User: The target is a DUF433 domain-containing protein from Cyanobacteriota.

Target sequence: MNSKLVESLTDAIIALPKDDYDLFQNTLVSKTIQKTPGVCGGYACIRDTRIPVWTIVSLIQQGANDQELLIDFEGLTGLDLLICRKYYQTHLEEIDTLILSHAQEKDWDV

Starting nanobody, numbered sequentially: EVQLVESGGGLVQPGRSLTLSCAASGFDFEPSVLGWYRQAPGKQRELVAAILRLTTGYADSVKGRFTISRDNAKNSIYLQMNSLRPEDTALYYCARILITLTSMEVVWGQGTQVTVSS

Predicted complex (target, then binder):
Amino acid sequence: MNSKLVESLTDAIIALPKDDYDLFQNTLVSKTIQKTPGVCGGYACIRDTRIPVWTIVSLIQQGANDQELLIDFEGLTGLDLLICRKYYQTHLEEIDTLILSHAQEKDWDV
Amino acid sequence: EVQLVESGGGLVQPGRSLTLSCAASGFDFEPSVLGWYRQAPGKQRELVAAILRLTTGYADSVKGRFTISRDNAKNSIYLQMNSLRPEDTALYYCARILITLTSMEVVWGQGTQVTVSS
């Protein structure tokens, strides 16, 4: 654990002017949400975890809270969940289309 | 408690139109995946149309003839069925669809009968 490094980074982020803070948030999203061939079918995925954004969003829409998600997905962090929510806010059609397409493809007979 | 109440079914002649309605309660309506299924006699229940926010999807057999829509103020979805055919005769269910990469659950309404006959 490097407390001096963490303190310095936190101070720098807090000190950002609004426009630079907005850029930081968008950059964090773009670096964290990856679309890699062969991973999650090429769809938006959280870092290298193979957990698709659309699944997390679907669970949130079903009422899952962050604690439940962190227990169910051992490799995720609270920051990952925040980034998923931010990504969804700016990619509604992309993620909604993925959710609906998977609903249409699954066998619903029980 | 989740409740989905369908209405608007009936007997109609081929080529005519009908609008189904579904009133939803007991869950957060706006972010939910909602849809219409149908089950014809002796057949499996099938997804006809689904909607999430503004995004819609349709079964190939109804594409271009049926339109799903929603009214968030009334917590309701609708199915506009045009150019009806005898093959569209079925019990139509409103549904809430809960889906992830590894699971799917569907919560059903009680259904409304649509019969297309001369």

Every structure and binding outcome here comes from prediction rather than measurement. What does R53L do to this starting template?

Reply: R53L is predicted to impair binding severely. In the template, R53 of CDR2 hydrogen-bonds to target Y88. Leucine's side chain cannot make that bond, which may be why the mutant has no reliable placement on the target.

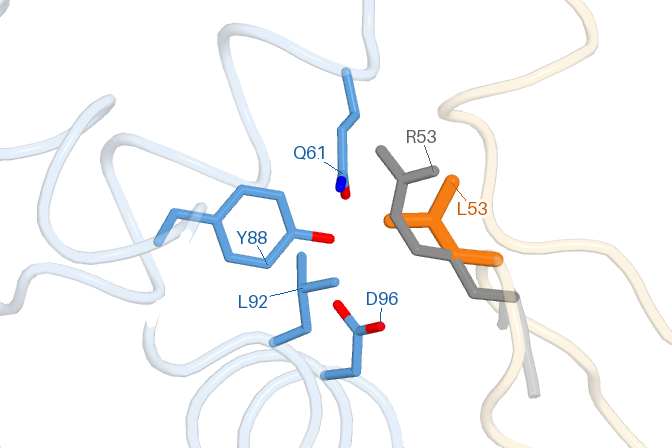
R53L near target Q61, Y88, L92 and D96, with the old side chain gray, the new one orange and target residues blue. The close-ups each come from a single predicted structure, whose polar contacts are dashed; the discussion ignores those that don't recur across predictions.

User: What about V33N/R53M/T100W?

Reply: This mutant is predicted to be very harmful. In the template, V33 of CDR1 grazes target I99 and L100, and T100 of CDR3 rests against target L59. The mutant's position is too uncertain to read new contacts. Losing R53 is a plausible cause, but the edits cannot be separated.

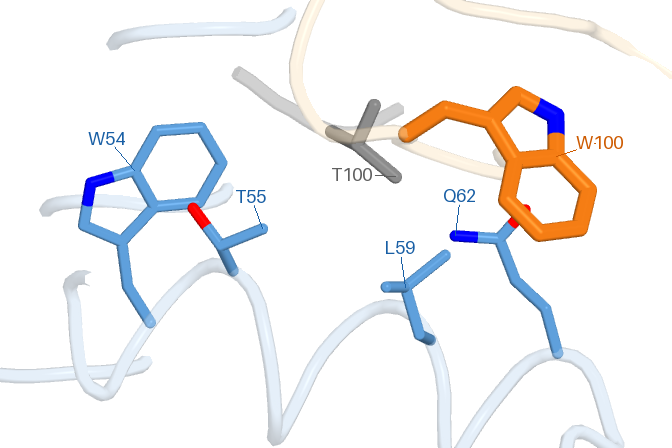
T100W beside target W54, T55, L59 and Q62.

User: And L52V/R96T/I99F?

Reply: Together they are predicted to impair binding greatly. Binder L52 lies against target D96, I99 and L100, while binder R96 skims target Q61 and Q62. In CDR3, I99 makes backbone hydrogen bonds to target S58 and Q62 and touches H102, A103 and K106. No dependable complex emerges, so the responsible edit is unknown.

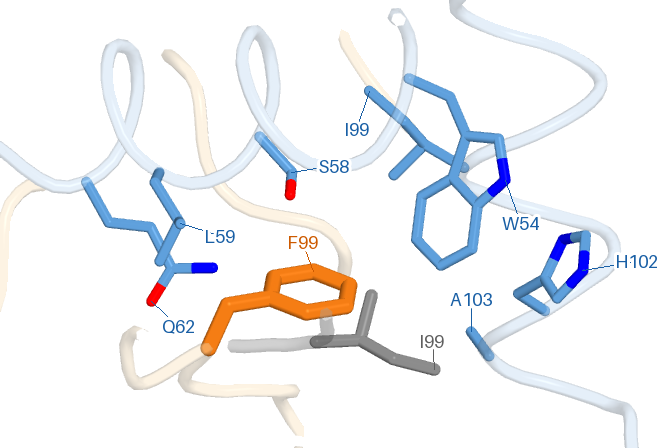
I99F among target S58, Q62, H102 and A103.

User: How does G57L fare?

Reply: It is predicted to be harmless, without a gain. Leucine turns this CDR2 glycine's faint contact with target L100 and Q104 into real packing. The contacts do not explain why that brings no benefit, and the template stays.

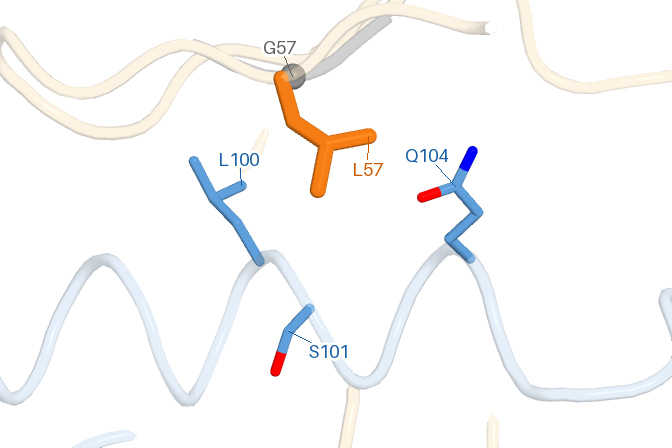
G57L beside target L100, S101 and Q104.

User: What does T55L do?

Reply: Predicted binding hardly moves. This CDR2 position keeps target D96 and T97 but trades L100 for V110. Binder R96 gains a hydrogen bond to the backbone of target Q62, while binder I99 loses its bond to Q62 and binder L101 loses its packing against target T55. These shifts may cancel, and the edit is dropped.

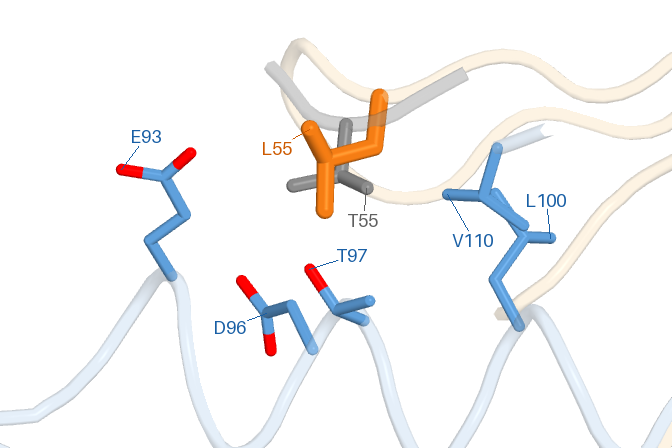
T55L with target D96, T97, L100 and V110.

User: And R53Q?

Reply: R53Q is predicted to be harmful, though less so than leucine. The bond from arginine to target Y88 gives way to an uncertain binding arrangement. Glutamine is polar but shorter and uncharged, which suggests that reach or charge matters here.

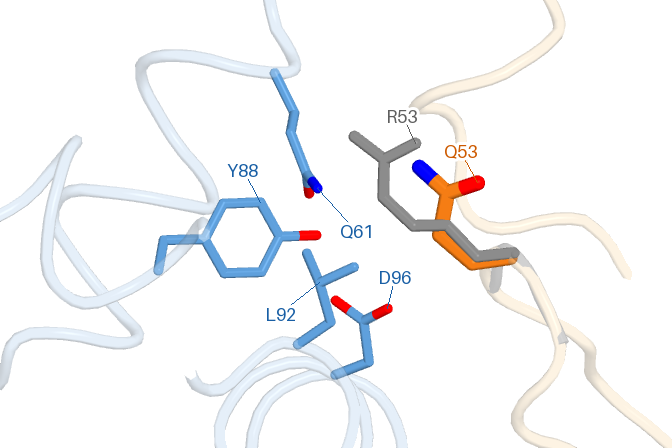
R53Q near target Y88, L92 and D96.

User: What happens with M104K?

Reply: It is predicted to improve binding and joins the template. Methionine at this CDR3 position leans on target K106, whereas lysine hydrogen-bonds to the backbone of target A103. That residue lies near a helix's C-terminal end, where exposed carbonyls plausibly welcome a positive donor. Elsewhere, binder T55 loses its packing against target T97.

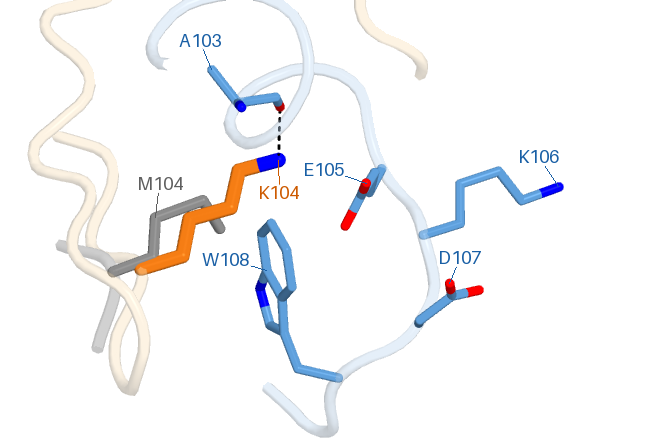
M104K beside target A103, E105 and K106.

User: How about L52Y?

Reply: Tyrosine is predicted to be very harmful. The CDR2 leucine nestles against target D96, I99 and L100, while the mutant has no convincing bound position. The larger ring may not fit against this helix.

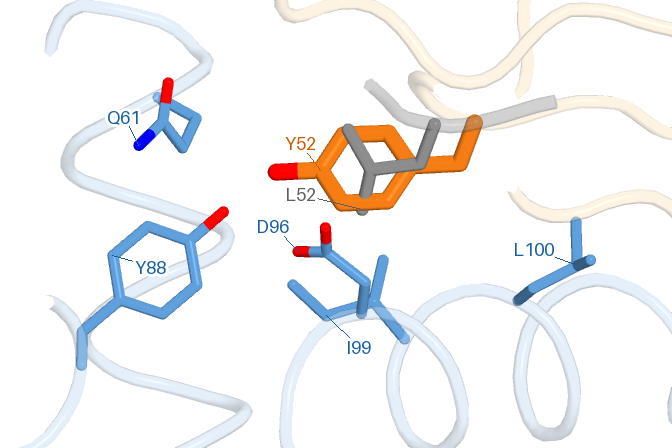
L52Y facing target D96, I99 and L100.

User: What about P31L?

Reply: This CDR1 edit is predicted to be harmless. Proline and leucine both rest against target Q61, so little changes, and the template keeps proline.

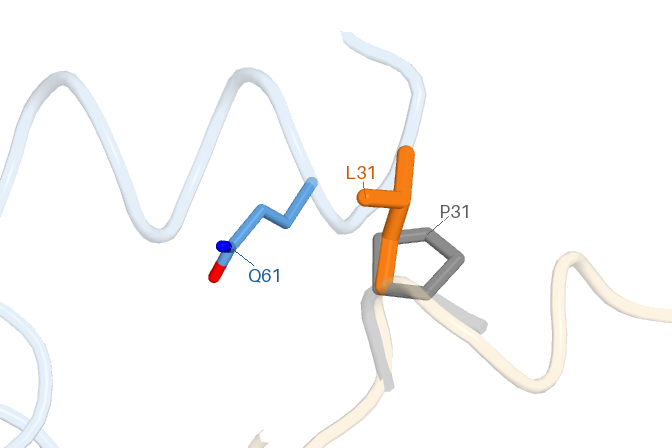
P31L next to target Q61.

User: And T55S?

Reply: It is predicted to leave binding about the same. Threonine packs against target D96 and L100, while serine only brushes them, along with E93 and T97. Threonine's methyl group seems dispensable, though the template retains it.

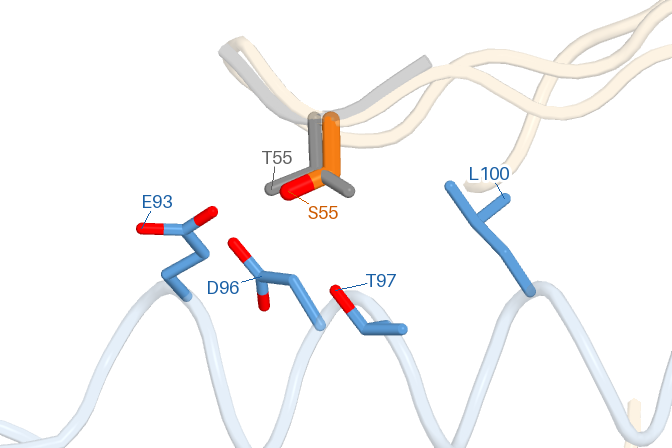
T55S near target E93, D96, T97 and L100.

User: What does T56V do?

Reply: T56V is predicted to be neutral and is not kept. Either side chain at this CDR2 position only grazes target L100, so swapping a hydroxyl for a methyl probably matters little.

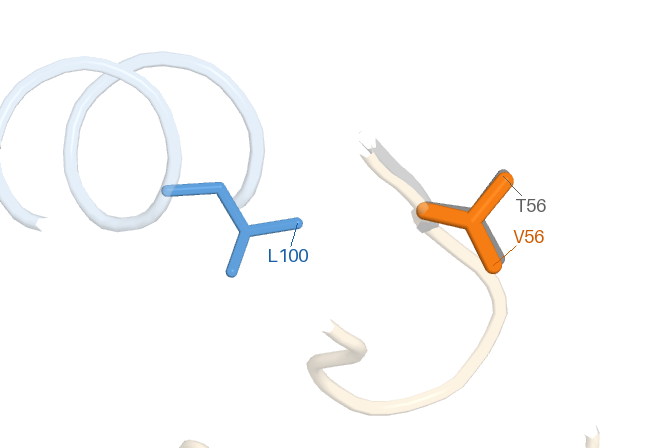
T56V beside target L100.

User: How does G57V/I99P/L101M fare?

Reply: The combination is predicted to be harmless, and the template stands. Binder V57 presses on target L100 and Q104, which glycine hardly reaches, and P99 preserves the backbone bonds to target S58 and Q62. Binder M101 still touches target P52 and T55 but loses leucine's W54 packing and backbone bond to T55. Binder K104 adds packing on target A103 and a bond to the E105 backbone, while binder T100 loses its packing on target L59.

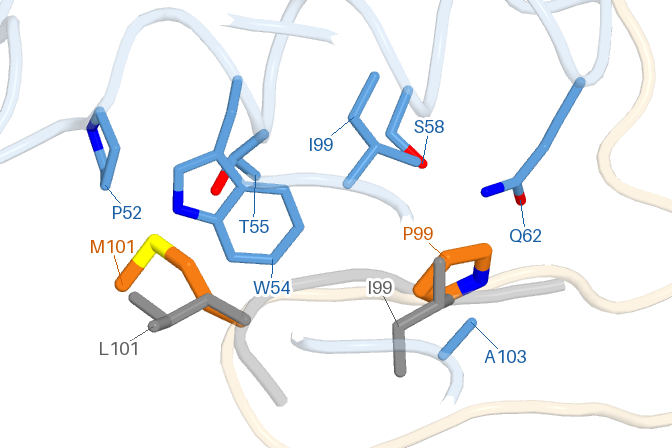
I99P/L101M among target P52, W54, T55, S58 and Q62.

User: And G57V alone?

Reply: Alone, it is predicted to be helpful and enters the template. Valine adds packing against target L100 and Q104, and binder V33 now settles against L100 too. Leucine reaches the same pair without benefit on the starting template, so valine's compact, branched shape may be what suits this spot. The comparison also suggests that I99P/L101M offsets its gain.

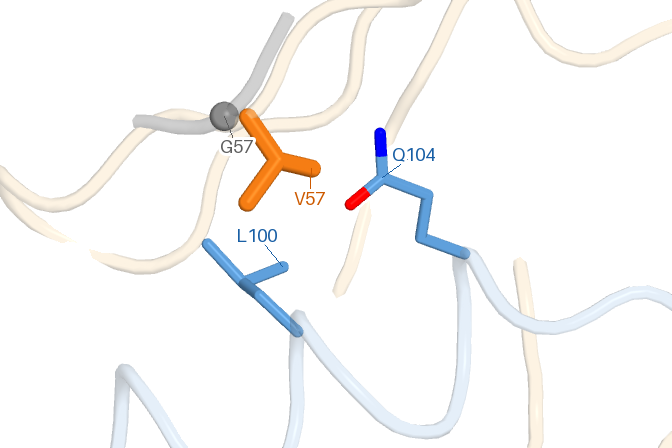
G57V against target L100 and Q104.

User: What about R53M/T56W/Y58Q?

Reply: These CDR2 edits are predicted to impair binding. In the current template, R53 forms a salt bridge with target D96, whereas methionine merely skims D96 and Y88. Binder position 56 still grazes target L100, position 58 keeps its backbone bond to target Q104, and binder V33 loses its L100 packing. The missing salt bridge is the likeliest cause, although this mutant does not isolate it.

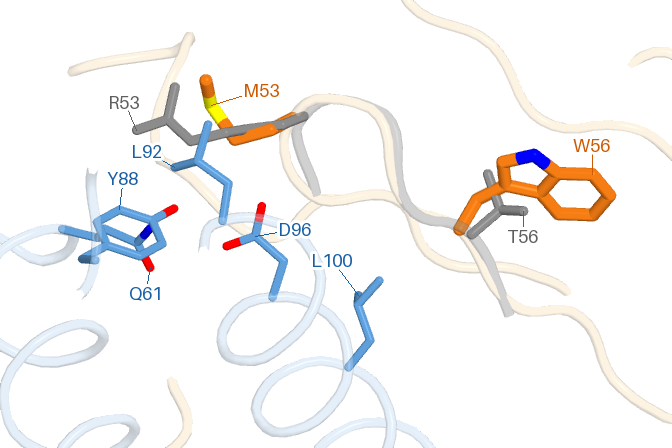
R53M/T56W with target Y88, D96 and L100.

User: What happens with I99V/T100R/T102F?

Reply: This CDR3 mutant is predicted to improve binding and becomes the template. Binder V99 keeps the backbone bonds to target S58 and Q62 and the contacts with H102 and A103, trading target W108 for W54 and I99. Binder R100 only brushes target W54, L59 and Q62, where threonine packs on L59. Binder F102 just reaches target W108, where threonine has no steady contact.

Binder I97 and K104 gain packing on target A103, while binder L101 loses its hold on target T55. The loop may sit better overall, but no single edit can take the credit.

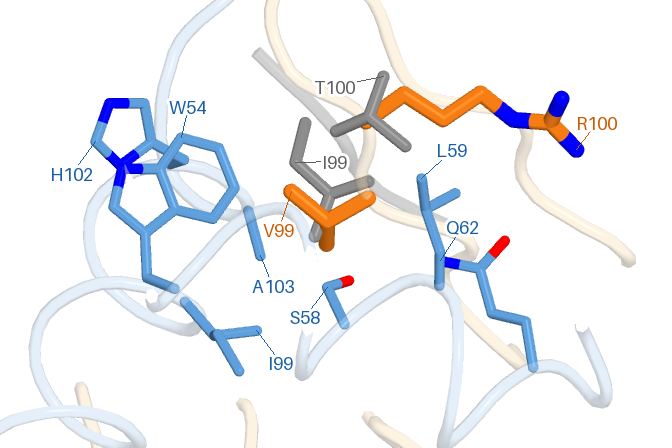
I99V/T100R among target W54, S58, L59, Q62, I99 and A103.

User: And P31V/S103G/V106I?

Reply: The set is predicted to be harmless and is not carried forward. Binder V31 keeps the contact with target Q61, G103 grazes target D107 instead of W108, and binder position 106 still has no steady partner. Binder R53 loses its bond to target Y88, and binder L101 its packing on target W54, so neither contact seems essential.

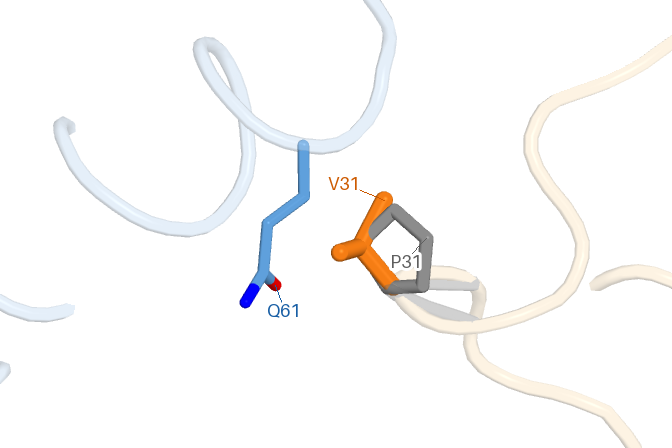
P31V next to target Q61.

User: What does L101M do alone?

Reply: No real change in binding is predicted, so leucine stays. Methionine keeps target P52 and exchanges W54 for T55, apparently an even trade between similarly sized nonpolar side chains.

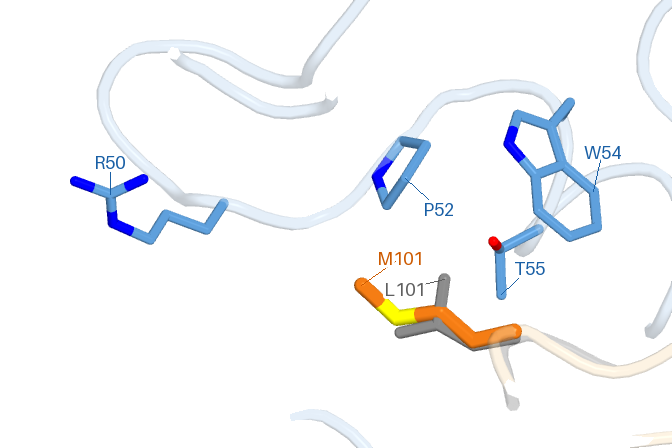
L101M near target R50, P52, W54 and T55.

User: Which design is best overall?

Reply: The one carrying G57V/I99V/T100R/T102F/M104K. It is predicted to bind far better than the start, with moderate confidence in the modelled interface.

Its sequence: EVQLVESGGGLVQPGRSLTLSCAASGFDFEPSVLGWYRQAPGKQRELVAAILRLTTVYADSVKGRFTISRDNAKNSIYLQMNSLRPEDTALYYCARILVRLFSKEVVWGQGTQVTVSS

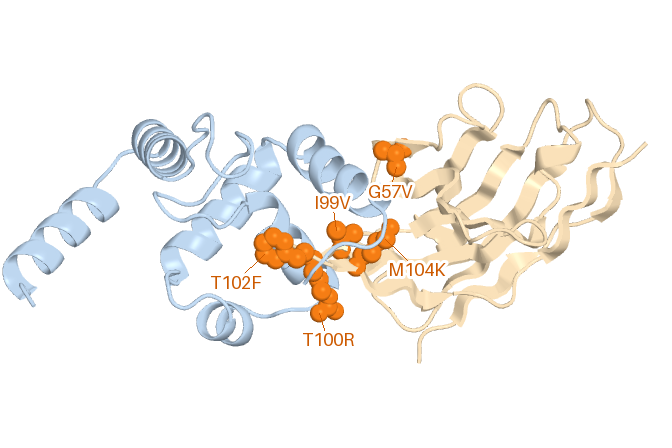
The whole final complex, with the target pale blue, the binder pale orange and side chains that differ from the start as orange spheres.

User: What does this target want from a binder?

Reply: In CDR2, the predictions favor modest nonpolar side chains along the target helix bearing I99, L100 and Q104: leucine at 52 and valine at 57. They also favor arginine at 53, within reach of target Y88 or D96.

In CDR3, they favor backbone bonds from position 99 to target S58 and Q62, with valine there alongside R100 and F102. Leucine or methionine at 101 covers target P52, and lysine at 104 meets the target backbone at the helix end.

Binder positions 31 and 55 tolerate the substitutions tried, as 56 does valine, without predicted gain. The predictions argue against replacing R53 with an uncharged residue or putting a ring as bulky as tyrosine at 52.